# Side-chain choices for a minibinder against a DUF86 protein

The binder covers a mostly helical surface on a DUF86 domain-containing protein from Pseudomonadota. This surface mixes charged side chains with aromatic and aliphatic ones.

Target sequence: MKAETRDAAHLWDMREFARQSHRLVRRIAFARLQKDAVRRLALERALELLGEAARRVSSAFQVAHPEIDWRAIVGQRNVIAHAYGEISHRRLYDAARDRVPGLVASLDRLLGKD

Starting sequence of the 89-residue minibinder: MDDDAYDVYLALMVIYRYRKSRYYRRVAREYRRRGDPRSLRIAELYEELAANQADWGAEASDLSDEEFAEYEREADRLAREIDRVRRER

All structures here are computed, so every effect on binding is a prediction rather than a measurement. Each round makes one substitution in the running best, and only improvements are carried forward.

## 1. Trp56 to Arg

Binder Trp56, in helix 2, has no lasting contact with the target. What happens when it becomes arginine?

Result: The design is predicted to bind much better and becomes the running best. Arg56 has no steady target partner either. Elsewhere, binder Ala5 gains contact with target Leu41, and binder Tyr9 loses target Leu49. These small shifts do not explain so large a gain.

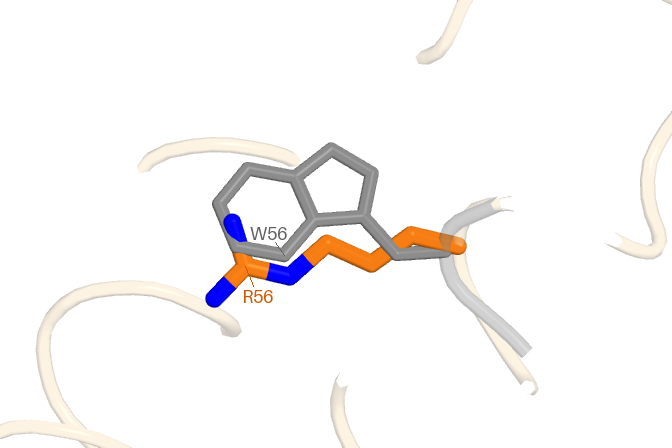
Trp56 to Arg, with the old side chain gray and the new one orange; target residues, blue in close-ups, are too distant to appear here. Each close-up shows one of several predicted models, with close polar atoms joined by dashes; the text goes by what most predictions agree on, which may be fewer bonds.

## 2. Leu12 to His

In helix 1, binder Leu12 rests against target Arg45. How does histidine fare in its place?

Result: This variant is predicted to bind much worse. His12 only grazes target Gln20, while binder Ala5 picks up target Val38. The rigid, polar ring probably fits poorly in the space leucine occupies.

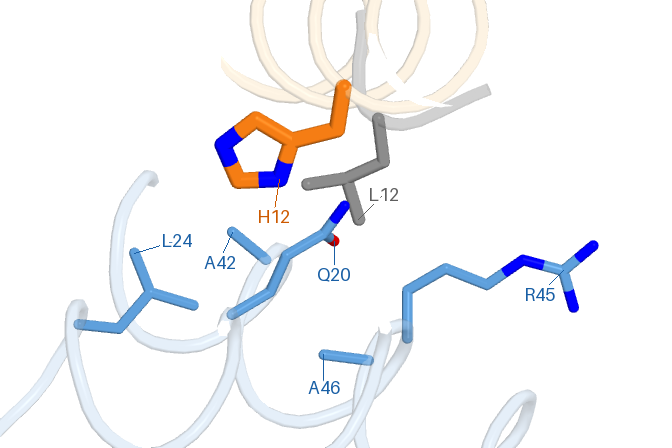
Leu12 to His, with target Gln20, Ala42, Arg45 and Ala46.

## 3. Glu72 to Tyr

Binder Glu72, in helix 3, only brushes target Arg56 in the running best. What does tyrosine do here?

Result: The binder is predicted to bind worse, although Tyr72 lies against Arg56. Losing a negative charge near that arginine may cost more than the ring contact returns.

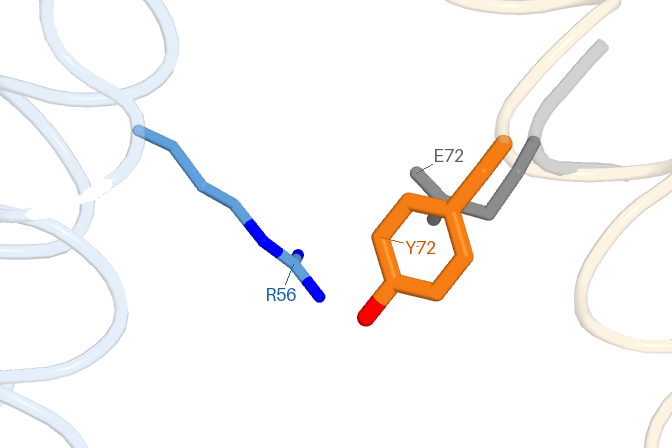
Glu72 to Tyr, with target Arg56.

## 4. Tyr9 to Asn

The ring of binder Tyr9, in helix 1, meets target Arg45. What follows from a change to asparagine?

Result: With Asn9, the design is predicted to bind worse. The new residue still touches Arg45 and adds a hydrogen bond to it, and binder Asp4 reaches target Val38. A hydrogen bond that competes with water may be a poor trade for a flat ring beside arginine.

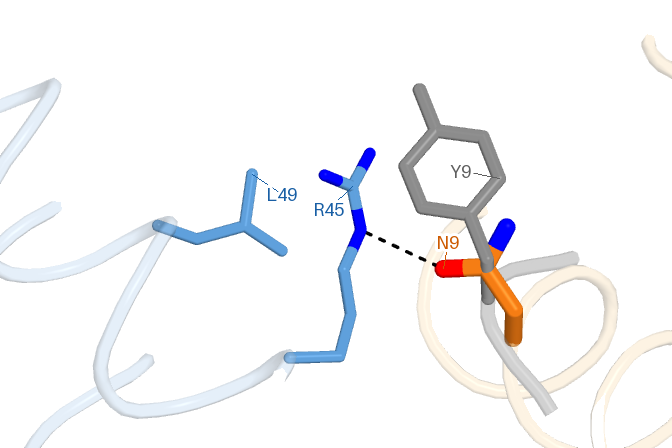
Tyr9 to Asn, with target Arg45 and Leu49.

## 5. Tyr23 to Arg

Further along helix 1, binder Tyr23 leans on target Trp12. How does arginine compare?

Result: It is predicted to bind much worse. The variant cannot be placed reliably on the target, so its contacts are unknown. Lost aromatic packing against Trp12 is one possible cause.

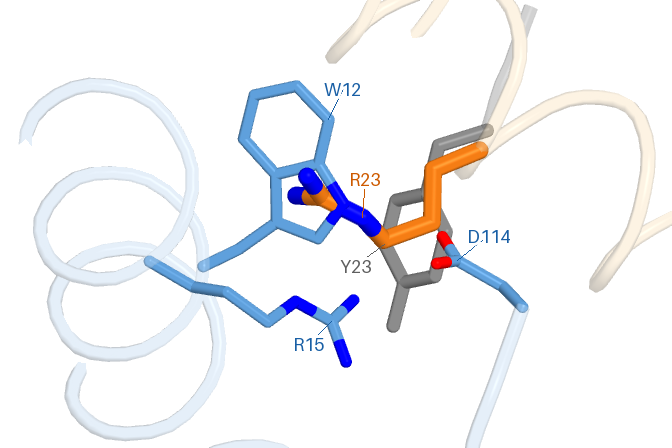
Tyr23 to Arg, with the variant overlaid on the earlier design's pose beside target Trp12, Arg15 and Asp114.

## 6. Ala79 to Tyr

Binder Ala79, in helix 3, touches target Thr5 and Arg6. What is the effect of a much larger tyrosine?

Result: The variant is predicted to bind better, and Tyr79 joins Arg56 in the running best. The tyrosine keeps both contacts and extends to target Ala9, so it likely helps by covering more of that target helix.

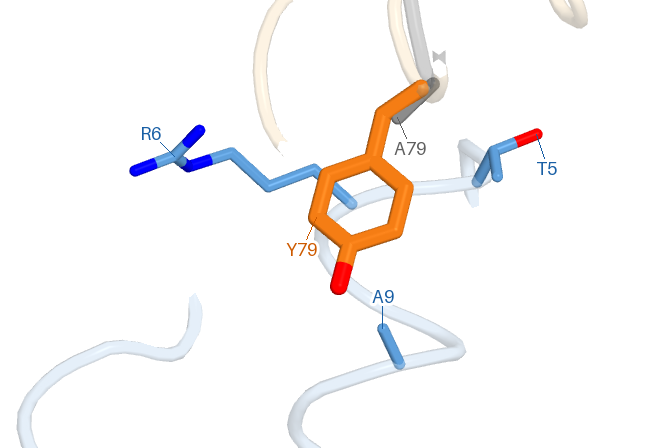
Ala79 to Tyr, with target Thr5, Arg6 and Ala9.

## 7. Leu12 to Ile

Binder Leu12 still sits against target Arg45. Does its isomer, isoleucine, make a difference?

Result: Predicted binding is about the same, so leucine stays. Ile12 contacts target Phe17, Gln20, Arg45, Ala46 and Leu49, while binder Arg19 loses its packing with target Trp12. More neighbours need not mean a better fit, and the two isomers may bury similar amounts of surface.

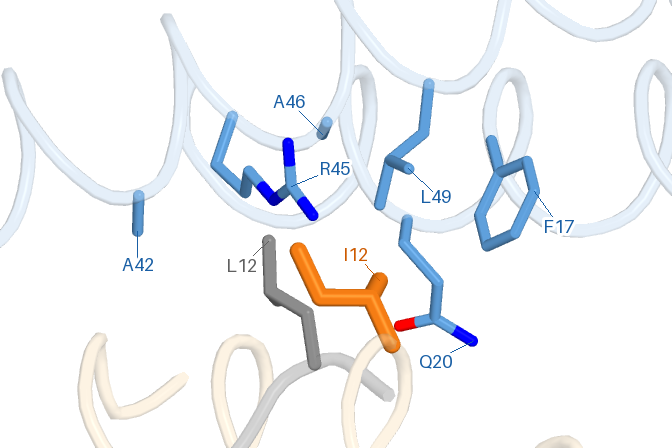
Leu12 to Ile, with target Phe17, Gln20, Arg45, Ala46 and Leu49.

## 8. Tyr79 to Glu

Binder Tyr79 spans target Thr5, Arg6 and Ala9. What happens with a negatively charged glutamate beside that arginine?

Result: The design is predicted to bind much worse. Glu79 touches only Arg6, without a salt bridge. Binder Asp76 also loses its salt bridge to Arg6, and binder Ile82 parts from Thr5. Exchanging the ring for a charge seems to unsettle this whole patch.

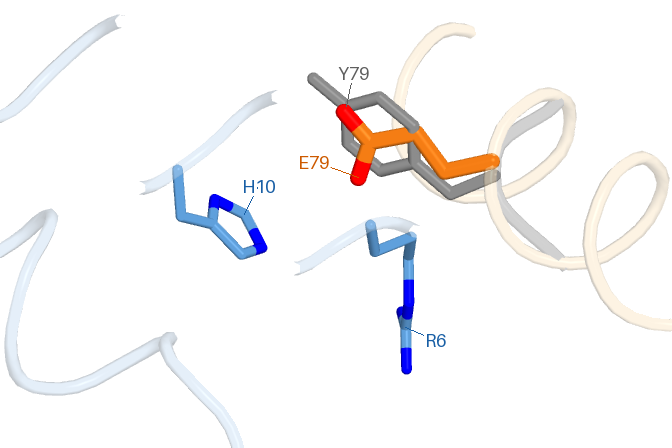
Tyr79 to Glu, with the old binder overlaid on the new pose beside target Arg6 and His10.

## 9. Asp83 to Thr

Binder Asp83, in helix 3, rests on target Thr5 and hydrogen-bonds to its backbone and side chain. It also lies near the like charge of target Glu4. How does neutral threonine fare?

Result: This version is predicted to bind much worse. Thr83 holds no stable target contact. Binder Tyr46 now meets Thr5, but binder Val8 and Leu12 lose target Ala42 and Arg45, respectively. The aspartate's hydrogen bonds apparently outweigh any repulsion from Glu4.

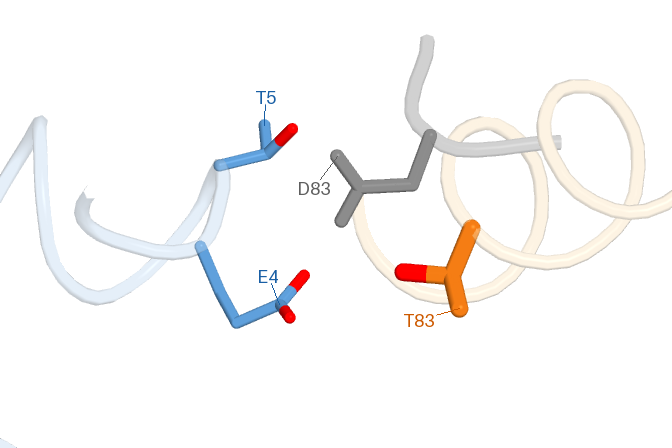
Asp83 to Thr, with target Glu4 and Thr5.

## 10. Tyr16 to Phe

Binder Tyr16, in helix 1, nestles among target Trp12, Asp13, Glu16 and Phe17 and hydrogen-bonds to Asp13. What happens with phenylalanine, which lacks the hydroxyl?

Result: The variant is predicted to bind about as well, and tyrosine is retained. Phe16 keeps the same neighbours without the hydrogen bond. Binder Glu72 gains a salt bridge to target Arg56, while binder Arg19 loses contact with Trp12. The hydroxyl appears to contribute little.

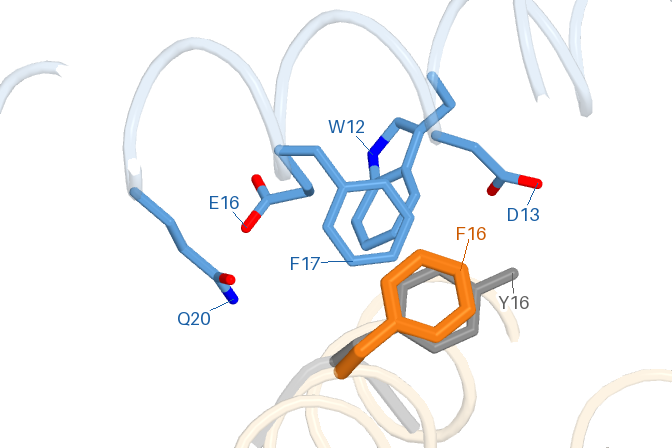
Tyr16 to Phe, with target Trp12, Asp13, Glu16 and Phe17.

## 11. Tyr9 to His

In the running best, binder Tyr9 touches target Arg45 and Leu49. How does the smaller ring of histidine compare?

Result: The design is predicted to bind better, so His9 is carried forward with Arg56 and Tyr79. The histidine contacts only Arg45. Taken with the asparagine outcome, this suggests that a compact ring suits the site, though the contacts do not show why histidine surpasses tyrosine.

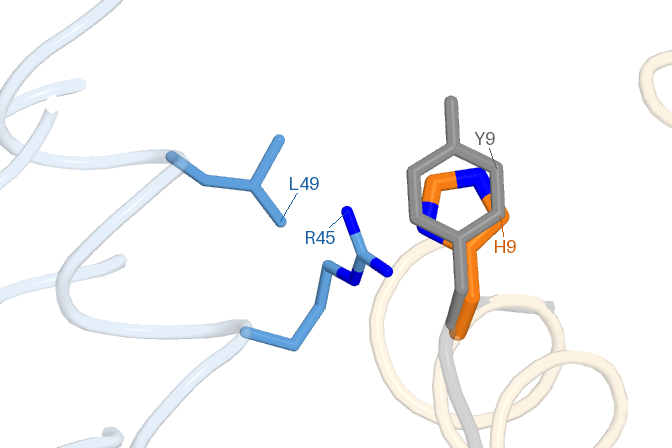
Tyr9 to His, with target Arg45 and Leu49.

## 12. Tyr16 to Val

Binder Tyr16 lies against target Trp12, Asp13, Glu16 and Phe17, with a hydrogen bond to Asp13. What does a short, branched valine do?

Result: With valine, the binder is predicted to bind worse. Val16 reaches only Glu16 and Phe17. Binder Lys20 gains target Ala9, but binder Leu12 and Arg19 lose target Ala46 and Trp12, respectively. Since phenylalanine is tolerated, the missing ring is the likely cause.

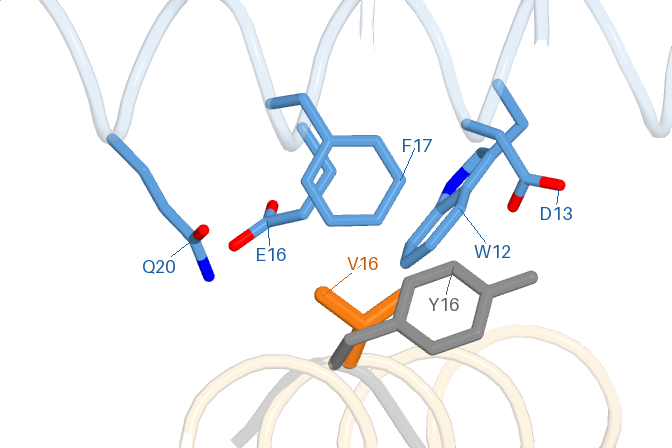
Tyr16 to Val, with target Trp12, Asp13, Glu16 and Phe17.

## 13. Leu12 to Thr

Binder Leu12 now contacts target Arg45 and Ala46. What comes of a smaller, more polar threonine?

Result: Predicted binding hardly changes, and leucine remains. Thr12 touches target Phe17 instead, and binder Tyr16 loses target Glu16. With both isoleucine and threonine tolerated, histidine's penalty here probably reflects shape more than polarity.

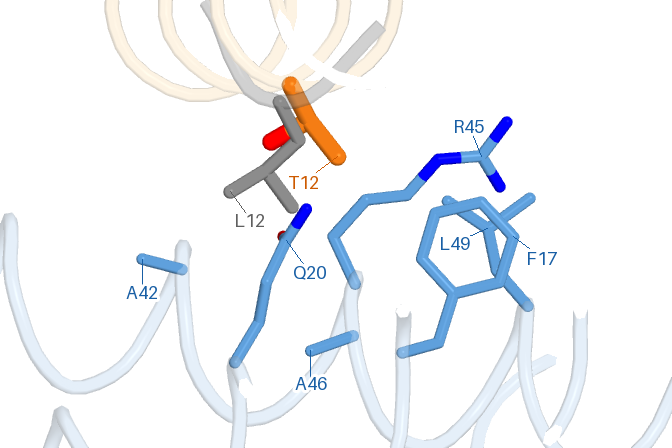
Leu12 to Thr, with target Phe17, Arg45 and Ala46.

## 14. Asp76 to Glu

Binder Asp76, in helix 3, forms a salt bridge with target Arg6. Does the extra length of glutamate matter?

Result: The two designs are predicted to bind about equally, so Asp76 stays. Glu76 keeps the salt bridge and adds packing against Arg6, suggesting that either length can deliver the charge.

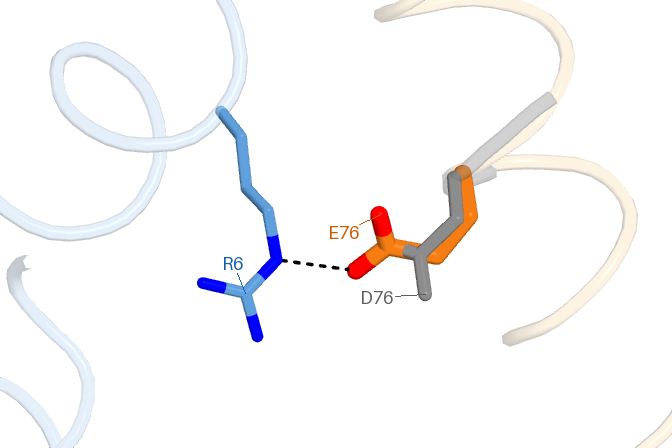
Asp76 to Glu, with target Arg6.

## 15. Ser61 to Ala

Binder Ser61 lies in a loop, without a consistent target contact. What does alanine change?

Result: The variant is predicted to bind much as before and is not kept. Ala61 also lacks a target partner. Binder Met13 gains contact with target Phe17, with no evident benefit.

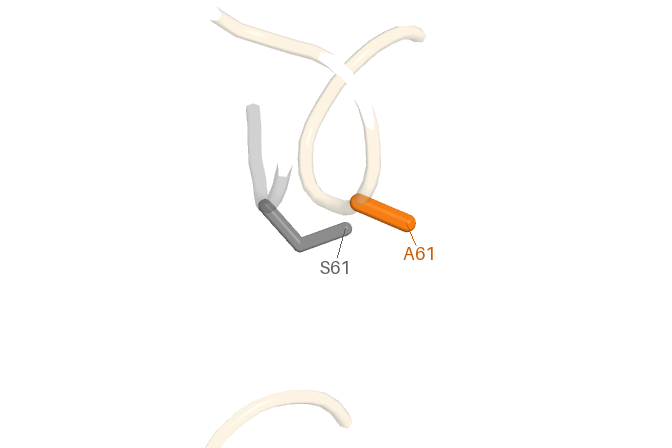
Ser61 to Ala, with no target residue near enough to show.

## 16. Tyr79 to Leu

Binder Tyr79 covers target Thr5, Arg6 and Ala9. How does aliphatic leucine perform there?

Result: It is predicted to bind worse. Leu79 retains only Ala9, and binder Arg80 now sits near the like charge of target Arg6. As with alanine and glutamate, the side chain probably lacks the breadth to span this patch.

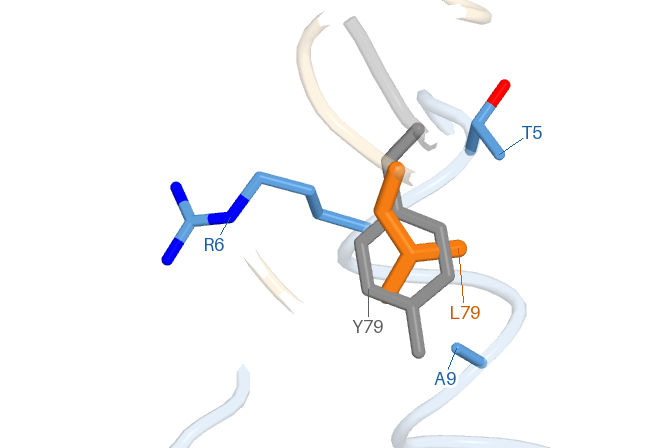
Tyr79 to Leu, with target Thr5, Arg6 and Ala9.

## 17. Arg19 to Gly

Binder Arg19, in helix 1, lies on target Trp12 and forms a salt bridge with target Glu16, close to the positive charge of target Arg23. What happens when glycine removes the side chain?

Result: The design is predicted to bind worse. Gly19 makes only glancing contact with Trp12. The lost salt bridge and packing probably outweigh any relief from repulsion, and glycine may also loosen the helix.

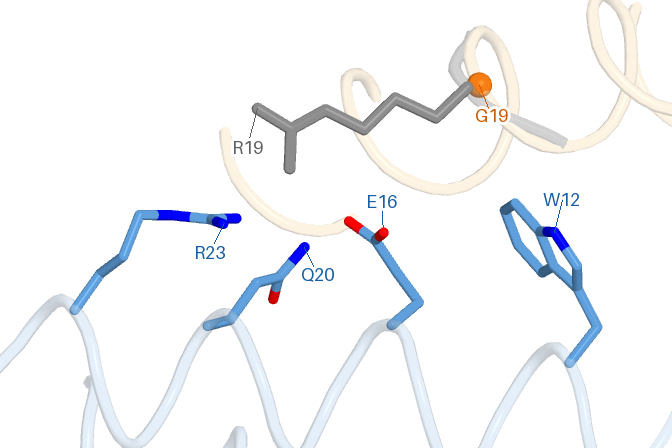
Arg19 to Gly, with target Trp12, Glu16, Gln20 and Arg23.

## The final design

The overall best combines Trp56 to Arg, Ala79 to Tyr and Tyr9 to His. It is predicted to bind much better than the starting design, and its interface is modelled with confidence.

Final sequence: MDDDAYDVHLALMVIYRYRKSRYYRRVAREYRRRGDPRSLRIAELYEELAANQADRGAEASDLSDEEFAEYEREADRLYREIDRVRRER

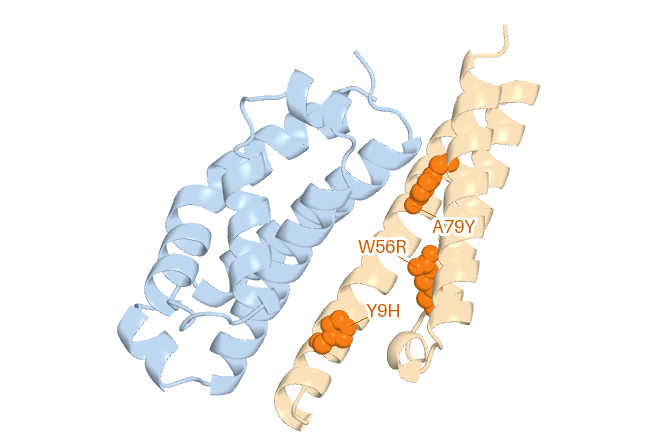
The final complex, with the target pale blue, the binder pale orange and the substituted His9, Arg56 and Tyr79 side chains as orange spheres.

## What this target wants from a binder

On binder helix 1, the predictions favor side chains that surround target Trp12: tyrosine or phenylalanine at position 16, tyrosine at 23, and arginine at 19, which also pairs with target Glu16. Near target Arg45, histidine is the best residue tried at binder position 9, while position 12 accepts leucine, isoleucine or threonine.

On binder helix 3, they favor tyrosine at 79, spanning target Thr5, Arg6 and Ala9, and aspartate at 83, hydrogen-bonded to Thr5. Either acidic residue at 76 pairs with target Arg6, and glutamate at 72 suits target Arg56. The binder's own position 56 strongly prefers arginine to tryptophan, for reasons the contacts leave open.

The predictions disfavor replacing the binder's rings at 9, 16, 23 or 79 with the non-aromatic residues tried, putting histidine at 12, and giving up the charged side chains at 19, 72 or 83. Added contacts alone do not reliably improve predicted binding.